Substitutions in a minibinder against a JAB domain-containing protein

The target is a JAB domain-containing protein from Bacteroidota: MQSIKKVHYKKQAIEMFQSEIEKFEGLESGGVLIGHLEDDVLIIDKASNGGPNAVHEEFYFRADPNYIDMFIDMEIANSDCKLRYIGEWHTHPQIDPTPSDLDLQSLNEISESSGDFCILLIIGAINFQPKFFSKQAISIIKHVKERKFYLLKLNP

The starting binder is: MKKLEKLARIYKKELKELGDDVSLSEVKIVLMIIAESAKIRGRKPRKRSEEENKIYLKYLAEFVKKNLKKLKGSLSLKKLIAYAQLDVLEDQKQ

Predicted starting complex, target first:
């Protein structure tokens, strides 16, 4: 198995991030990430929003679990199982993208249910523009078998 | 395993009656995603209560309506629509 070192977010994913930041001005937003692995680069093909019953607050986000389940299953089935759940994303609309202790604790818990790894994307959403994504985002991976978190290099 | 095979044959028959002639292996893939494999799905599916399942299927129907033009012709989408329609409209609470 190849070591995952890099991540690439496709256009649909970045458009979802922008759309959610615009819709939830000043509040955290987020969802799940769907993608696949090519060599050591994790490709994020699609991102969801949080769903109708998501919680959006200035420093807190929780996705609607039934919407998230539907989105994951739909994207996997639509791709004939070539894509899968990769991880989650959310924004920091009031602060930089540095992960909080709660963010890291959540990523650790989610990685246990993944069976392999899980990533977390955090977008510092102050004056977000897609062309500046690489400067405003941090991507972190947690492997189930390892204790530490690692930064992934954004692959434009 | 025997439960998955039986269920897959039921859904294949039902999908064919809705005009979607899919292979048994394709139905099994969808049901495996729904049923249990964190490795295929990337995360273990949650067990949903009967009420949560109704909400899940409502979201599926709404997603399909919003994205129908993009999803038109997708074989996987036809399977999911038929599955959602069966559970939402069906008096057969099995």

Every structure and binding outcome here is computed rather than measured.

Round 1. Is p.Leu71Ser deleterious to binding? No, it is predicted to be neutral. Leu71, on the binder's third helix, only grazes target Asn78, and serine makes no lasting contact, while binder Ile33 and Leu60 pick up target Met74. Little seems to depend on this leucine here. The starting design remains the template, our best design so far.

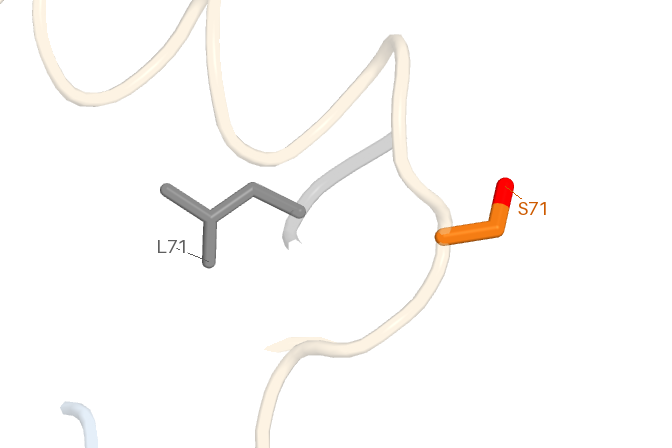
The p.Leu71Ser site, with the old binder overlaid on the new pose, old side chain gray and new orange, and no target residue (blue in later close-ups) near enough to draw. Only one of the repeated predictions is pictured each time, with dashes for its possible hydrogen bonds; the text follows the consensus of the predictions, so the two can differ.

Round 2. Would ordering p.Ile55Glu give us a better binder? No, a far worse one is predicted. Ile55, also on helix 3, rests against target Asn66, and with glutamate the complex cannot be modelled reliably. Replacing a nonpolar contact with a negative charge may be costly on a target face already rich in aspartates. We keep isoleucine.

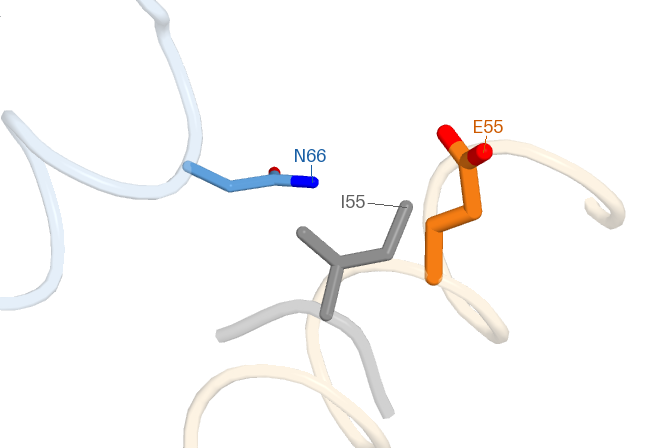
The p.Ile55Glu site with target Asn66.

Round 3. Does p.Leu60Asp represent an improvement? No, the prediction is a large regression. Leu60, on helix 3, lies against target Met70, and the aspartate variant finds no convincing binding position. A carboxylate pressed against methionine would give up water without gaining a partner, which probably explains the loss. The template stands.

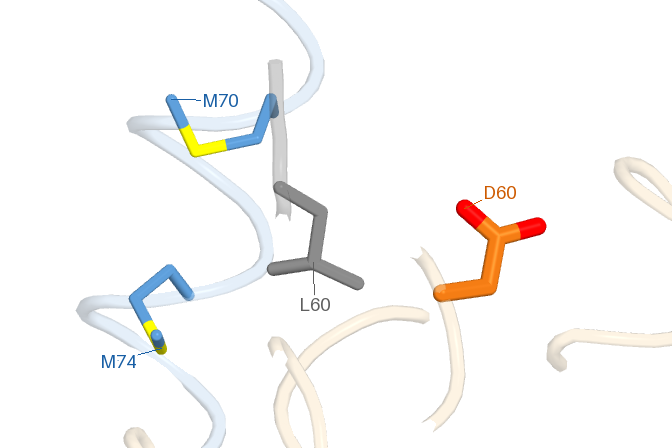
The p.Leu60Asp variant overlaid on the earlier pose, with target Met70 and Met74.

Round 4. Are p.Arg46Gln and p.Ile55Leu together deleterious? Yes, severely so in the prediction. The binder's loop residue Arg46 touches target Pro65, hydrogen-bonds to Asn66 and forms a salt bridge with Asp69, while binder Ile55 also meets Asn66. The variant has no dependable pose. Glutamine lacks the charge for that bridge and leucine changes the packing shape, so either could be responsible. Neither is kept.

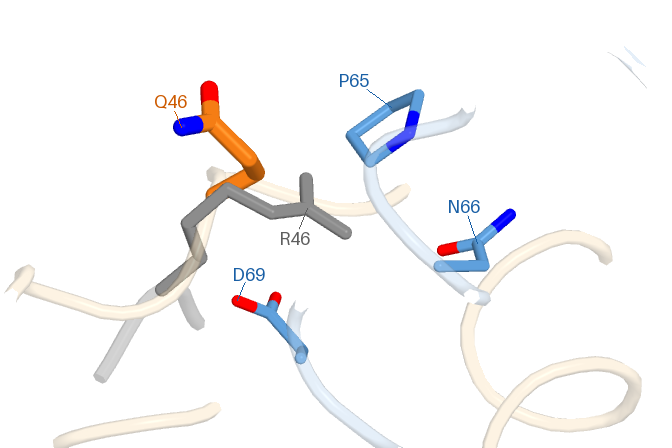
The p.Arg46Gln site with target Pro65, Asn66 and Asp69.

Round 5. Would ordering p.Ile33Val give us a better binder? No, an equivalent one is expected. Ile33, on helix 2, sits against target Asp73 and Ala77. Valine keeps both and adds Met74, which binder Leu60 and Leu71 now reach too, and binder Ile40 gains target Ile76. The neighbours may be making up for the missing methyl group. The template is unchanged.

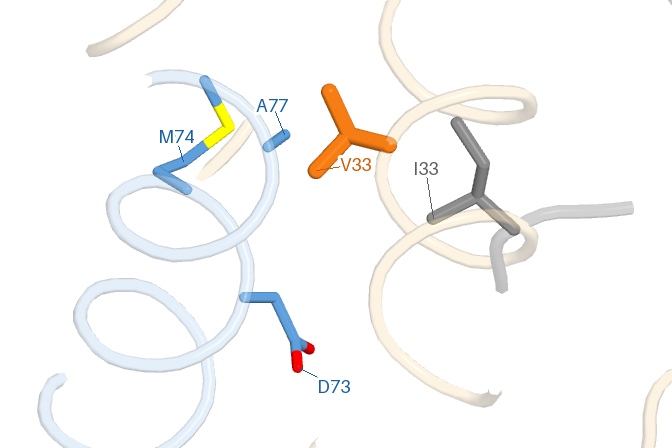
The p.Ile33Val site, with the old binder overlaid on the new pose, beside target Asp73, Met74 and Ala77.

Round 6. Does p.Leu60Phe improve binding? No, a regression is computed. Where leucine meets only target Met70, phenylalanine also reaches Asp73 and Met74, but binder Ile33 loses its contact with Asp73. The ring probably crowds this spot, so touching more residues need not mean fitting better. Leucine stays.

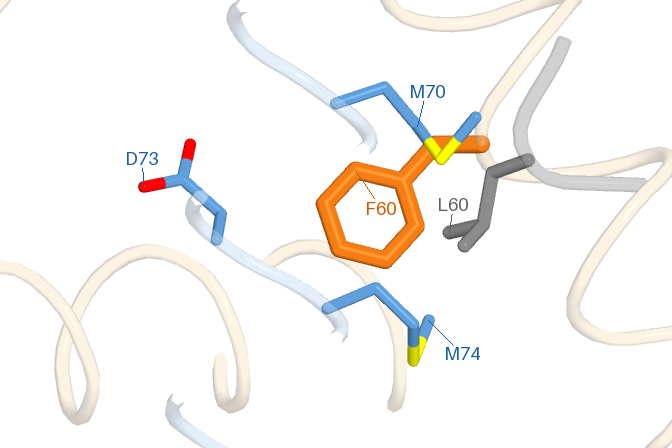
The p.Leu60Phe site with target Met70, Asp73 and Met74.

Round 7. Is p.Val64Gln deleterious? Yes, strongly, according to the prediction. Val64, on helix 3, has no persistent target contact, yet with glutamine no trustworthy complex emerges. The contacts do not explain this, though a longer, polar side chain might disturb the binder's own packing. We retain valine.

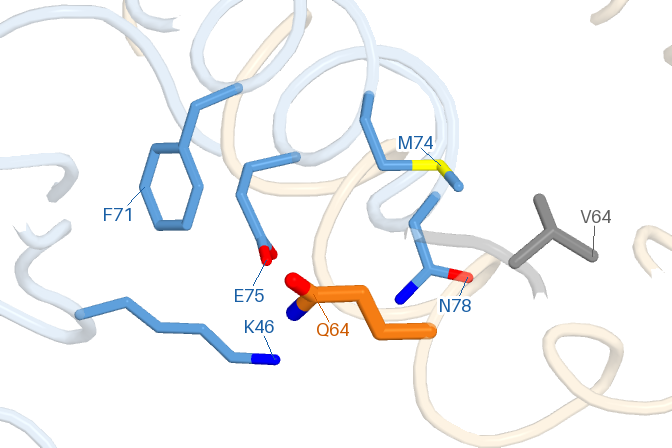
The p.Val64Gln variant overlaid on the earlier pose, with target Lys46, Phe71, Met74, Glu75 and Asn78.

Round 8. Would ordering p.Lys12Gln with p.Leu60Ala give us a better binder? Yes, a better one is predicted. Position 12, on helix 1, holds no target contact before or after, and Ala60 only brushes target Met70 and Met74. Binder Ile33 gains Met74, Ile40 gains Ile76, and Arg41 hydrogen-bonds to the backbone of Asp69, although Arg43 loses its bond to Ser113. A small nonpolar residue at 60 may let the helices settle closer, which fits the results with aspartate and phenylalanine, but we cannot separate the two substitutions. Both enter the template.

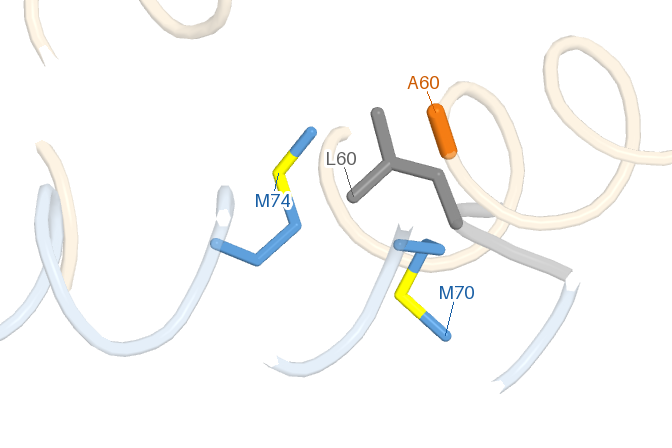
The p.Leu60Ala site with target Met70 and Met74.

Round 9. Does p.Ile33Val improve on this new template? No, it is a predicted regression. Both side chains meet target Asp73, Met74 and Ala77, and the variant even adds contacts from binder Val64 to Met74 and Lys79 to Asp80. These do not account for the drop. Perhaps valine, tolerated alongside Leu60, leaves too much space alongside Ala60. Isoleucine stays.

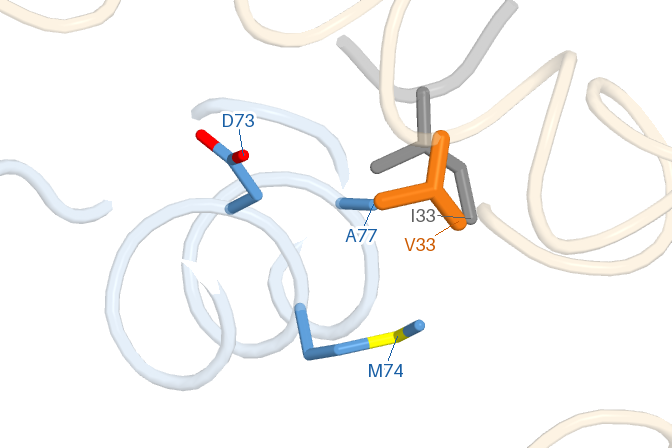
The p.Ile33Val site with target Asp73, Met74 and Ala77.

Round 10. Is p.Glu52Lys deleterious? Yes, it is modelled as deleterious. Either residue at this helix 3 position just skims target Asn66, but with lysine, binder Arg46 loses its hydrogen bond to that asparagine. Reversing the charge may unsettle the binder's arginine-rich loop, however attractive lysine looks for an acidic target. We keep glutamate.

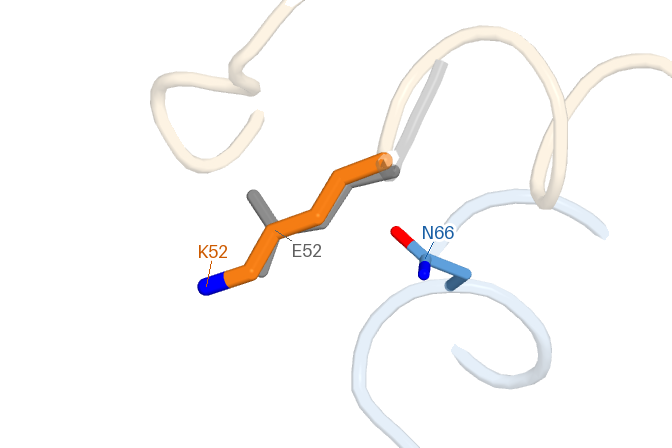
The p.Glu52Lys site with target Asn66.

Round 11. Would ordering p.Asp20Ile give us a better binder? Yes, the prediction is for a better one. Neither residue at this loop position keeps a target contact. Elsewhere, binder Val64 gains target Met74, while binder Lys44 loses its backbone hydrogen bond to Ser113. The benefit is presumably indirect, and these contacts leave it unexplained. Ile20 joins the template.

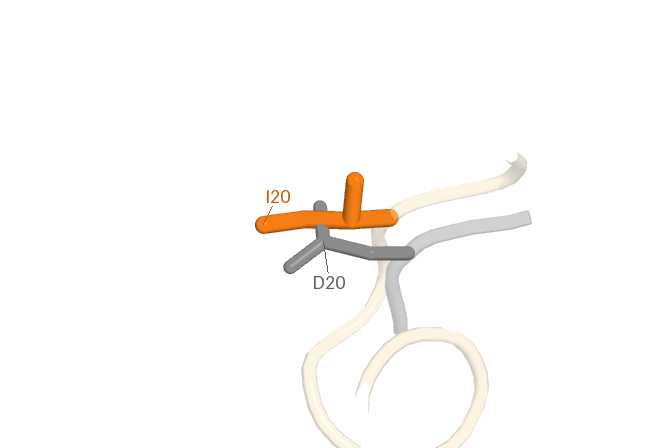
The p.Asp20Ile site, with no target residue near enough to draw.

Round 12. Does combining p.Glu52Gly and p.Asp87Met bring an improvement? No, a large regression is predicted. Position 52 still scarcely meets target Asn66, loop position 87 holds no contact either way, and binder Arg46 actually gains bonds to target Asp69 and Glu88. Glycine may weaken helix 3 and, like lysine, it removes the negative charge, but the methionine could also be at fault. Both are dropped.

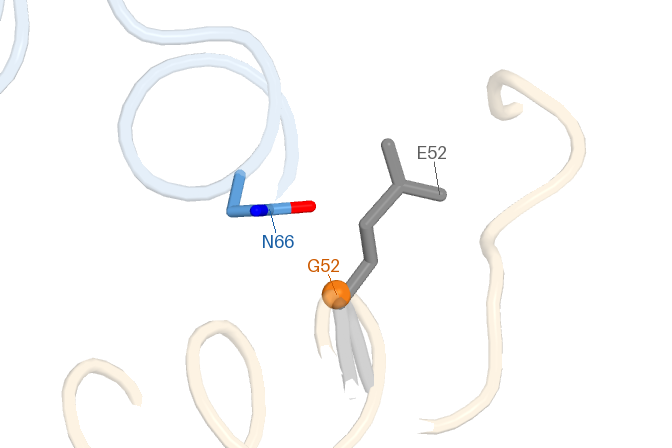
The p.Glu52Gly site with target Asn66.

Round 13. Is p.Ile40Leu deleterious? Yes, predicted binding declines. Ile40, in the loop after helix 2, lies against target Ile76 and Cys81, whereas leucine keeps only Cys81. Binder Arg43 also loses target Ile110, though Glu52 sits more firmly on Asn66. The two isomers are equal in size, so isoleucine's branching near the backbone seems to suit this patch. The template stands.

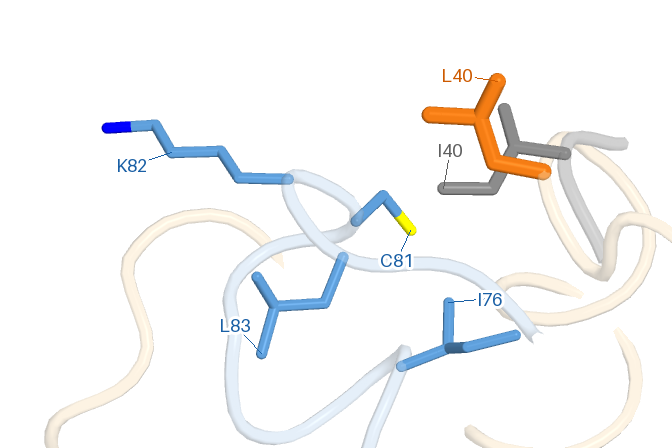
The p.Ile40Leu site with target Ile76, Cys81, Lys82 and Leu83.

Round 14. Would ordering p.Glu36Gly give us a better binder? Yes, a better one is expected. Glu36, on helix 2, hardly reaches target Cys81, and glycine has no steady contact. Binder Gly42 now makes a backbone hydrogen bond with target Gly115, and Arg43 bonds to and rests on Ser113. In exchange, Arg41 loses its bond to the Asp69 backbone, Arg43 its bond to Tyr85, and Val64 its contact with Met74. Removing bulk and negative charge may let the loop seat more comfortably. Gly36 enters the template.

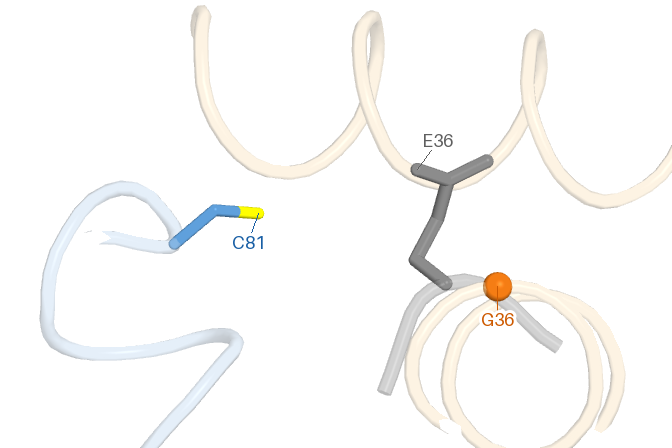
The p.Glu36Gly site with target Cys81.

Round 15. Does p.Arg41Leu with p.Val64Ile represent an improvement? No, the pair is a computed regression. At loop position 41, leucine preserves the contact with target Ile72 and the backbone bond to Tyr85, but gives up Ile76 and the salt bridges to Asp69 and Asp73. Binder Arg43 switches from target Glu88 to Asp69 and leaves Ile110, and Gly42 lets go of Gly115. Ile64, like valine, only grazes target Met74. The lost arginine is the likelier cause, though it is not tested alone. Neither substitution is kept.

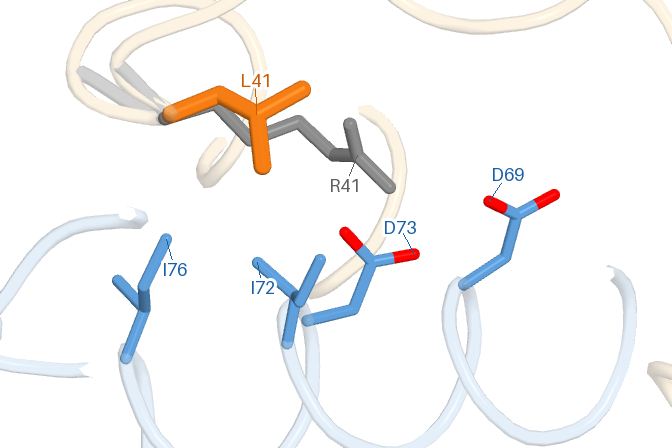
The p.Arg41Leu site with target Asp69, Ile72, Asp73 and Ile76.

Round 16. Are p.Tyr59Trp and p.Phe63Leu together deleterious? Yes, heavily so in the model. On helix 3, tryptophan keeps tyrosine's packing against target Pro52, Asn66, Tyr67 and Met70, but loses Asp64 and the hydrogen bond to Asn53. Leu63 keeps target Met70 and Met74 but falls short of Asn78. Binder Lys70 also loses Asn78 and Ile55 loses Asn66, despite small additions at Arg41 and Val64. Both tyrosine's hydroxyl and phenylalanine's reach may matter, in unknown shares. The original rings stay.

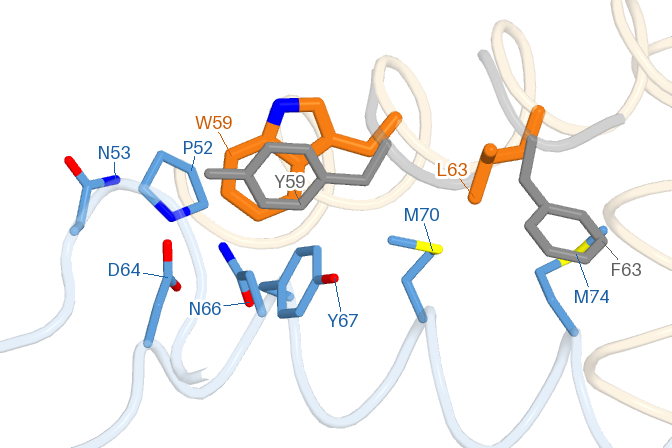
The p.Tyr59Trp and p.Phe63Leu sites with target Pro52, Asn53, Asp64, Asn66, Tyr67, Met70 and Met74.

Round 17. Would ordering p.Leu71Met give us a better binder? No, a worse one is predicted. Leu71 by now rests on target Ala77, while methionine only brushes Met74, Ala77 and Asn78. Binder Lys70 loses its hydrogen bonds to Asn78, although Arg43 regains one to Tyr85. Serine is tolerated in round 1, when leucine hardly touches the target, so this position may matter only once it is seated. We keep leucine.

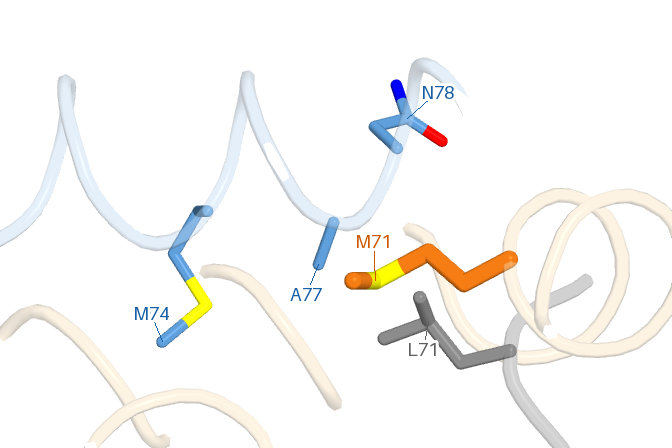
The p.Leu71Met site with target Met74, Ala77 and Asn78.

The best design is the round 14 template, carrying p.Lys12Gln, p.Asp20Ile, p.Glu36Gly and p.Leu60Ala. It is predicted to bind far better than the start, with a confidently modelled interface.

Its sequence is: MKKLEKLARIYQKELKELGIDVSLSEVKIVLMIIAGSAKIRGRKPRKRSEEENKIYLKYAAEFVKKNLKKLKGSLSLKKLIAYAQLDVLEDQKQ

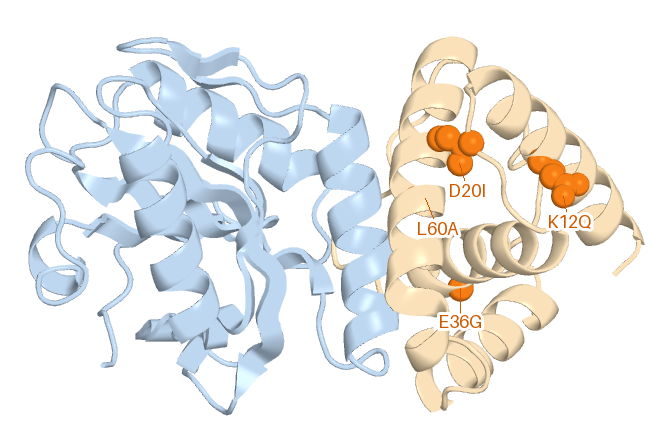
The final complex, with the target pale blue, the binder pale orange and the side chains that differ from the start as orange spheres.

What, then, does this target want? The predictions favor positive charge facing its acidic residues: binder Arg41, Arg46 and Arg48 at Asp69, Arg41 also at Asp73, Arg43 at Glu88 and Lys79 at Asp80. They also favor a binder loop whose backbone, at positions 41, 42 and 44, can pair with target Tyr85, Gly115 and Ser113.

Along the target's helix, they favor closely fitted side chains. Binder Tyr56, Tyr59 and Phe63 cover Met70, with the tyrosines also bonding to Asp73, Asn53 and Asp64. Binder Ile33, Ile40 and Leu71 cover the stretch from Met74 to Cys81, while Ile55 meets Asn66 and Lys70 bonds to Asn78. The best design also leaves room, with glycine at 36 and alanine at 60, and carries Gln12 and Ile20, which make no steady target contact.

The predictions argue against acids at binder positions 55 and 60, a ring at 60, glutamine at 64 and lysine at 52, and they give no support to removing the loop arginines or reshaping the rings at 59 and 63. Even conservative swaps at 33, 40 and 71 lower predicted binding once the surroundings have changed, so each substitution needs judging in the template that will carry it.